Fitting a nanobody to a DUF7344 domain-containing protein

A surface that mixes charged and nonpolar groups poses a double problem: a binder must cover the nonpolar patches while finding partners for the polar groups it shields from water. The site on this DUF7344 domain-containing protein from Haloferacaceae was such a surface, largely helical, with arginines, histidines and carboxylates lying among valines and prolines. Binding was never measured, and all structures and effects described here were computed by structure prediction.

Target sequence: MIIMTDPDRHWSEMDSHGNEVSLDVTFDLLRSRRRRYILRYLTHHSDTIELQELADQLVACEETPLDDRERLVTSLYHVHLPKLADSGVVTFYPEQRLVEPEATADALLPYLALAANDDVQTDEFSPGCESGVG

Starting nanobody sequence: QVQLQESGGGLVQPGGSLRLSCAASGFTISNYAMYWVRQAPEKGLEWVSTIYGYRGTTYYKESVKGRFTVSRDNAKNTLYLQMNSLKPEDAAQYYCATDDEGSDDFEIAYRGQGTQVTVSS

Predicted starting complex, target first:
């Protein structure tokens, strides 16, 4: 969104290129089905979320066997949330085990929308995986 | 083709310092998450610290936080671990490592030969 208080400033200072997530980074983040779900969940909630709450959602969505839950939690803590945070699309608080979306994640929304259609058609979704179940 | 070589280990007294180095070849470390892990005889492989590829964000195991600092020199393609205030519990073989980018799980895909850190009076 561009502020129209100064037309000359608008053109030179609001270049969308300064807020880009590179295409290579974008595809690297989105190649993981797990990371696509994480981003959809966080961007829909717009709130700070506990890691354990996110893990519970993924367990339900992926229908993860109970004895594999800790492996999933470990992956969130060491792989997925830090990778997303290092790219600037979330903020991860490892000591508090909290995560929240950043505005930069909005650049990924068009790609997430396209992938959601394919994810529905190619694999199972439990009702807890999707928003708008109504 | 991927090679990781750790160095800088040695014998120090409790409270001493060491700086470990990890020279990488066959890939560019700034494009990957790089890990320091350690292994003592009584323990399996233990995570110590991570530096991530895009912005260089760092994370530490709680017991080393404030004492250890991970860093990298991208021009030399080298990862470092500065270890201060060393304790007997830190004695271990230290490895630098990277994970398997094709897996959604946390799995070490590659590591070097390691360098020994011994802490004794």
């Amino acid at each position: 969104m561009i502020i129209m208080t100064d037309p000359d400033r608008h053109w030179s200072e609001m270049d969308s290129h300064g807020n880009e997530v590179s295409l290579d980074v974008t595809f690297d983040l989105l190649r993981s089905r797990r990371r696509r779900y994480i981003l959809r969940y966080l961007t829909h909630h717009s709130d700070t979320i506990e890691l354990q709450e996110l893990a519970d959602q993924l367990v339900a969505c992926e229908e993860t066997p109970l004895d594999d839950r800790e492996r999933l939690v470990t992956s969130l803590y060491h792989v997925h949330l830090p990778k997303l945070a290092d790219s600037g699309v979330v903020t991860f608080y490892p000591e508090q085990r909290l995560v929240e979306p950043e505005a930069t994640a909005d650049a990924l929304l068009p790609y997430l929308a396209l992938a959601a259609n394919d994810d529905v058609q190619t694999d199972e979704f439990s009702p807890g995986c999707e928003s708008g179940v109504g | 083709q991927v090679q990781l070589q750790e160095s800088g280990g040695g014998l120090v007294q409790p409270g001493g310092s060491l700086r470990l180095s990890c020279a990488a070849s066959g890939f560019t470390i700034s494009n990957y998450a790089m890990y320091w892990v350690r292994q003592a005889p009584e323990k399996g492989l233990e995570w110590v610290s991570t530096i991530y590829g895009y912005r260089g964000t760092t994370y530490y195991k709680e017991s080393v936080k404030g004492r250890f600092t991970v860093s990298r020199d991208n021009a030399k393609n080298t990862l470092y671990l500065q270890m201060n205030s060393l304790k007997p519990e830190d004695a271990a073989q230290y490895y630098c490592a990277t994970d398997d980018e094709g897996s959604d799980d946390f799995e070490i895909a590659y590591r070097g030969q390691g360098t020994q850190v011994t802490v004794s009076s």

Residues are numbered sequentially along each chain, not by an antibody scheme. In the starting model, the nanobody's CDR2 loop gathered around target D86, while its acidic CDR3 loop faced target R31, R34 and K83. Each mutant carried one replacement in the nanobody and was compared with the incumbent, the best design up to that point.

Mutant 1. The replacement G102->N added a side chain to a CDR3 glycine that only grazed target R31. Predicted affinity was higher, and the mutant became the incumbent. The asparagine formed a hydrogen bond with R31, which probably accounted for the gain, since an amide oxygen is a good acceptor for arginine.

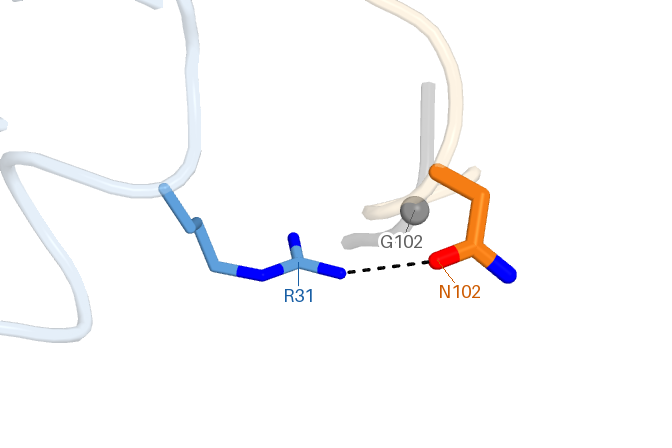
G102->N near target R31, with the old residue in gray, the new side chain in orange and the target in blue. Only one of the repeated predictions is pictured each time, with dashes for its possible hydrogen bonds; a bond that most other predictions lack is treated as absent in the text.

Mutant 2. In CDR3, D104->H replaced an aspartate that hydrogen-bonded to target S32 and lay against target R34 and H80, with backbone hydrogen bonds to both and to target S75. The change was predicted to be strongly deleterious and was dropped. No reliable binding arrangement emerged. A bulky, mostly neutral ring presumably could not stand in for a compact carboxylate beside this basic stretch.

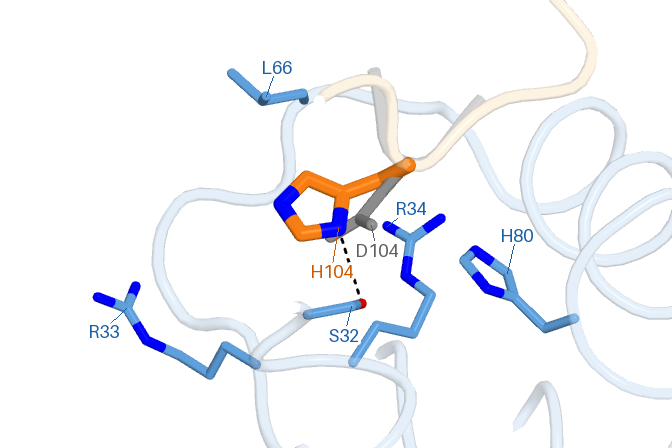
D104->H with target S32, R33, R34, L66 and H80.

Mutant 3. F106->Y added a hydroxyl to the CDR3 ring that rested on target T74, H78 and V79. This mutant underperformed in silico and was set aside. Tyrosine touched the same residues, so the contacts alone did not explain the loss. The hydroxyl may have been partly buried without a partner.

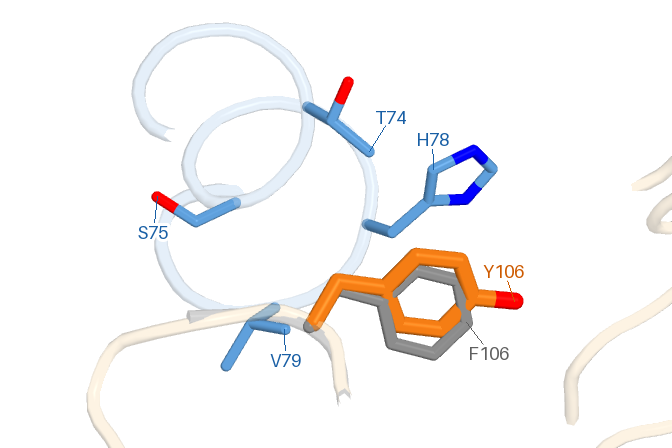
F106->Y with target T74, S75, H78 and V79.

Mutant 4. D99->R reversed the charge of a CDR3 residue in marginal contact with target V79. The mutant was predicted to bind more tightly, and R99 was carried forward. Arginine settled against V79, and an unfavorable approach of binder E101 to target D28 disappeared. Because R99 made no salt bridge to the target, the benefit may have come from its long aliphatic stem, the relieved repulsion, or both.

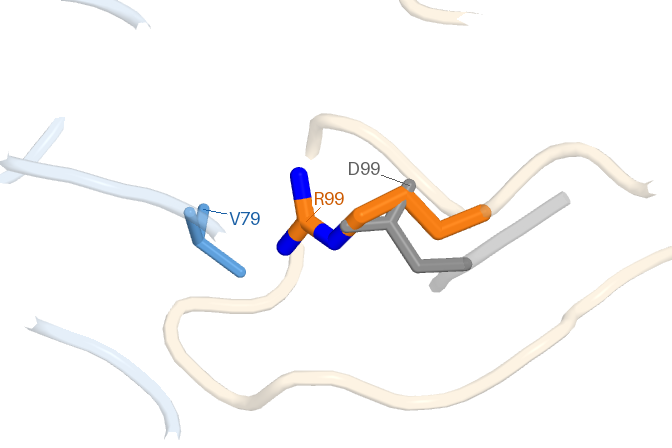
D99->R beside target V79.

Mutant 5. E101->D shortened the CDR3 side chain that formed a salt bridge with target K83. The replacement was predicted to be neutral, and the incumbent stood. Aspartate instead made a salt bridge and a backbone hydrogen bond with target R31, but it sat near the negative charge of target D28, and binder D104 lost its backbone hydrogen bond to target R34. Gains and losses apparently cancelled.

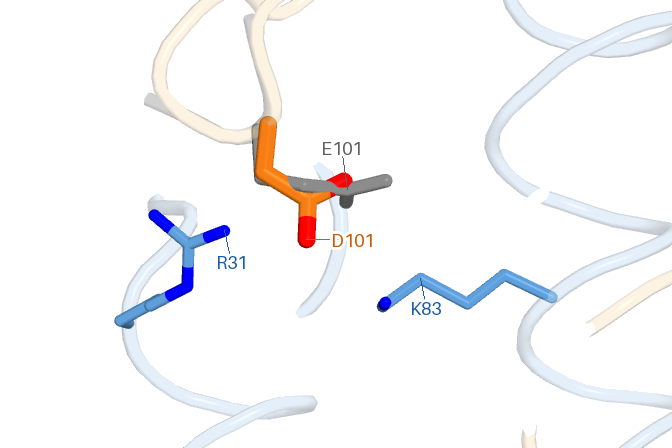
E101->D with target R31 and K83.

Mutant 6. T98->M altered a CDR3 residue that had no persistent contact with the target. Predicted affinity was essentially unchanged, so threonine stayed. Methionine did not engage the target either. Binder Y35 gained a hydrogen bond to the backbone of target H78, without evident benefit.

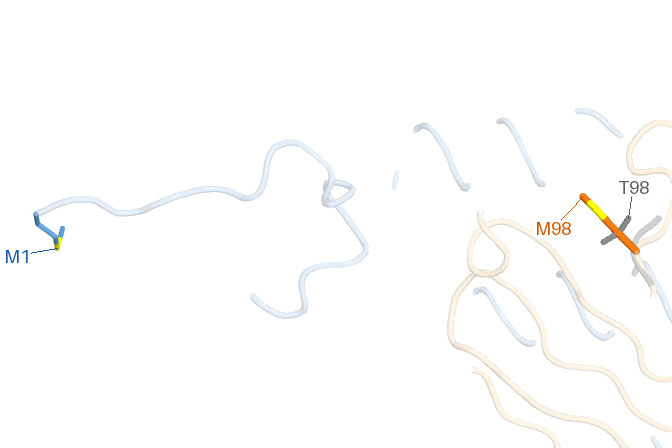
T98->M, shown with target M1.

Mutant 7. D104->S put a small, uncharged side chain in place of the aspartate that engaged target S32, R34 and H80. Predicted affinity was far lower, and the mutant was discarded. The nanobody could no longer be placed on the target with confidence. Since larger and smaller replacements had both fared badly, the position probably depended on aspartate's charge and hydrogen-bonding geometry.

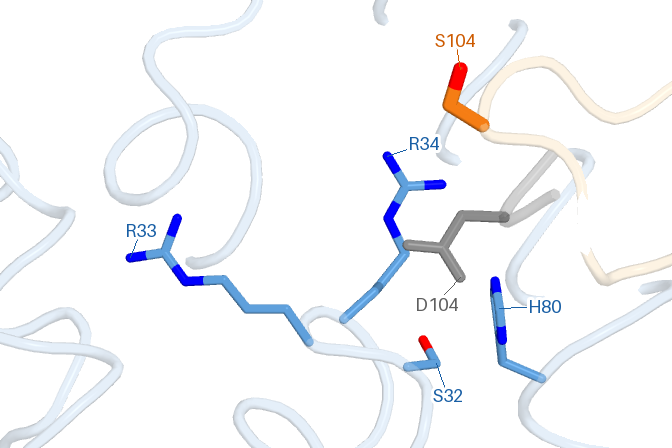
D104->S laid onto the incumbent's pose, with target S32, R33, R34 and H80.

Mutant 8. Y110->F removed the hydroxyl from a tyrosine at the end of CDR3 that lacked a regular partner on the target. The mutant roughly matched the incumbent in silico and was not kept. Phenylalanine was equally unengaged, suggesting that the hydroxyl mattered little to the interface.

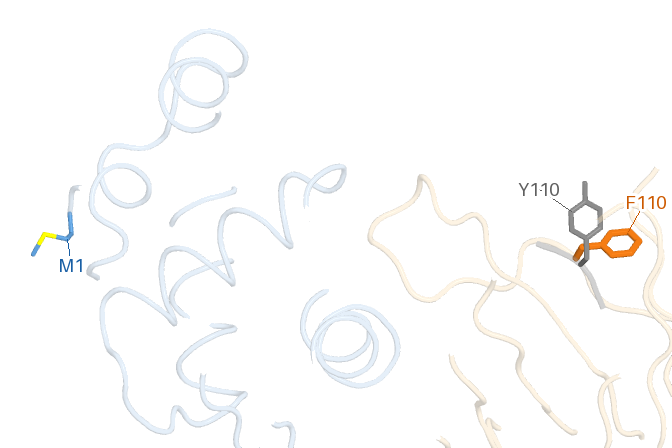
Y110->F, shown with target M1.

Mutant 9. In CDR1, F27->L exchanged a ring that made no lasting target contact for a branched aliphatic group. The predicted effect was neutral, and F27 remained. Leucine also stayed out of the interface, which likely explained the indifference.

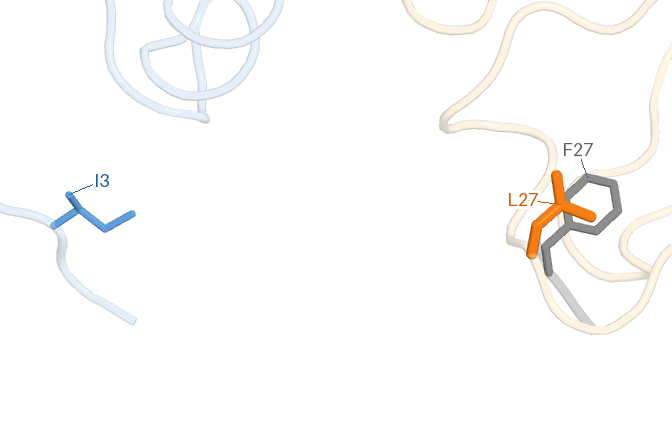
F27->L, shown with target I3.

Mutant 10. F27->W enlarged the same unengaged ring. Predicted affinity hardly moved, leaving the incumbent in place. Tryptophan found no consistent partner, and binder R55 lost a hydrogen bond to the backbone of target S87 at no apparent cost. Position 27 seemed tolerant of hydrophobic residues of different sizes.

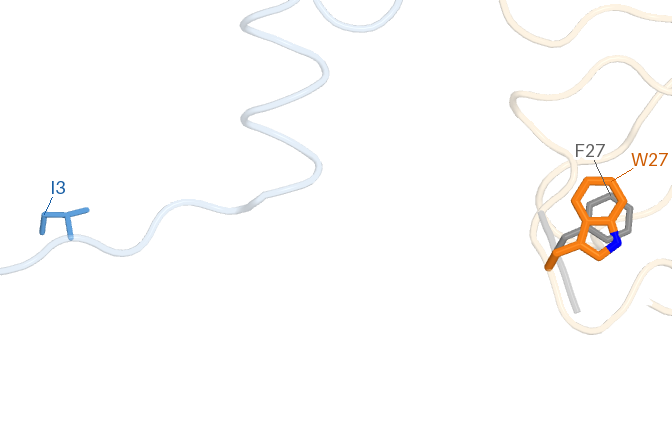
F27->W, shown with target I3.

Mutant 11. F106->Y was tried again, now with R99 present, at the ring that still lay on target T74, H78 and V79. The mutant was predicted to bind far more weakly and was rejected. Tyrosine kept those neighbors, but the nanobody moved on the target. Binder D104 lost its hydrogen bond to target S32 and its hold on target H80, while binder E101 gained contacts with target R35 and K83 but approached the like charge of target D28. Accommodating the hydroxyl may have displaced CDR3.

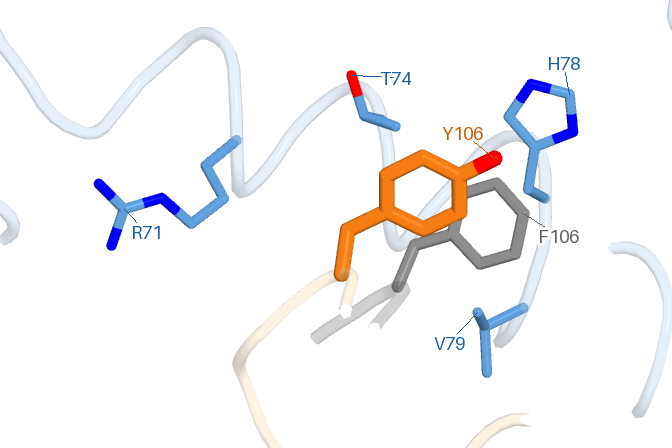
F106->Y with target R71, T74, H78 and V79.

Mutant 12. In CDR2, Y52->M replaced a tyrosine that hydrogen-bonded to the backbone of target H78 and leaned on target P82, K83 and D86. The mutant outperformed the incumbent in silico and took its place. Methionine retained the packing but not the hydrogen bond, and binder E101 lost its salt bridge to target K83. These losses did not explain the improvement, though a flexible side chain may have fitted the surface with less strain than a rigid ring.

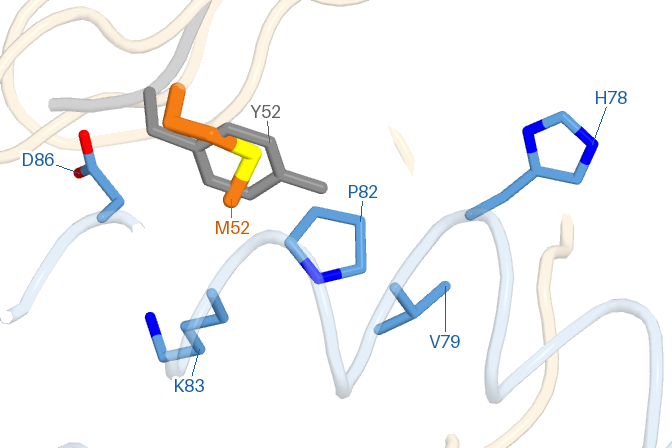
Y52->M with target H78, V79, P82, K83 and D86.

Mutant 13. Y35->Q substituted an amide for a CDR1 ring that only brushed target H78 and V79. The replacement was predicted to be highly deleterious, and Y35 was retained. Glutamine kept just a faint contact with H78. Elsewhere, binder R99 left target V79, binder D104 lost its hydrogen bond to target S32, and binder E101 traded target R31 for R35 and K83. The tyrosine thus appeared to support CDR3, a role its light target contacts would not have revealed.

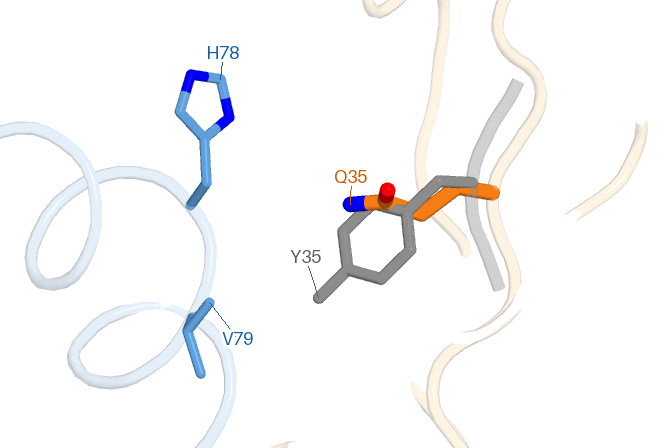
Y35->Q with target H78 and V79.

Mutant 14. G53->K introduced a positive charge at a CDR2 glycine that scarcely reached target D86. Predicted affinity stayed about level, and the lysine was not adopted. It formed a salt bridge with target D28 and a backbone hydrogen bond to D86, while binder Y54 and E101 gained polar contacts. However, it lay near the positive target K83, binder Y54 parted from target S87, and binder D104 and D105 each lost an interaction with target R34. These costs plausibly offset the gains.

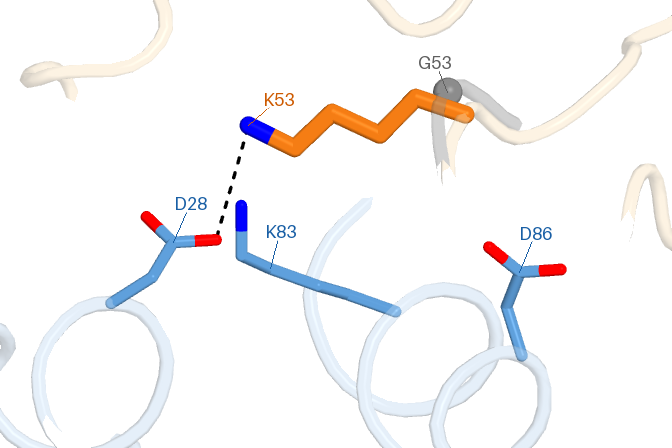
G53->K with target D28, K83 and D86.

Mutant 15. Y54->F took the hydroxyl from a CDR2 residue that covered target V25, D86 and S87 and made a backbone hydrogen bond to D86. The mutant was predicted to bind about as tightly as the incumbent, which was kept. Phenylalanine preserved all these contacts, implying that the ring and backbone did the work.

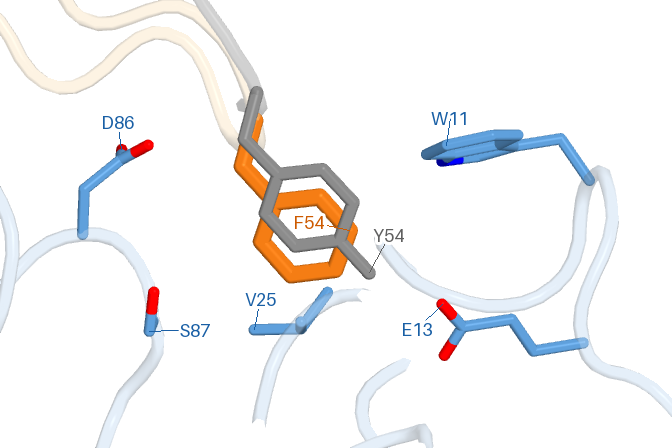
Y54->F with target W11, E13, V25, D86 and S87.

The best design overall was mutant 12, which combined G102->N, D99->R and Y52->M. Its interface was modelled with confidence, and its predicted affinity was far higher than that of the starting nanobody.

Final sequence: QVQLQESGGGLVQPGGSLRLSCAASGFTISNYAMYWVRQAPEKGLEWVSTIMGYRGTTYYKESVKGRFTVSRDNAKNTLYLQMNSLKPEDAAQYYCATRDENSDDFEIAYRGQGTQVTVSS

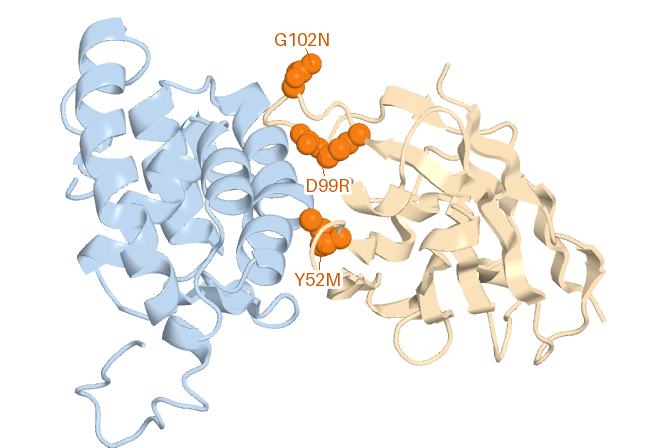
The final complex, with the target in pale blue, the nanobody in pale orange and side chains that differ from the start as orange spheres.

Against this target, the predictions favored a binder that held two regions together. In CDR2, residues 54 to 57 surrounded target D86 with mainly backbone hydrogen bonds. Either tyrosine or phenylalanine served at 54, and methionine was preferred to tyrosine at 52. In CDR3, the favored residues were aspartate at 104 for target S32, R34 and H80, phenylalanine at 106 for target T74, H78 and V79, asparagine at 102 for target R31, and a long arginine at 99 to reach target V79. Binder Y35 appeared to brace this loop.

The predictions argued against replacing the binder's carboxylate at 104, adding a hydroxyl at 106, or exchanging the ring at 35 for an amide. They offered no reward for the replacements at the unengaged positions 27, 98 and 110, or for new salt bridges at 53 and 101 that brought like charges together and cost existing contacts.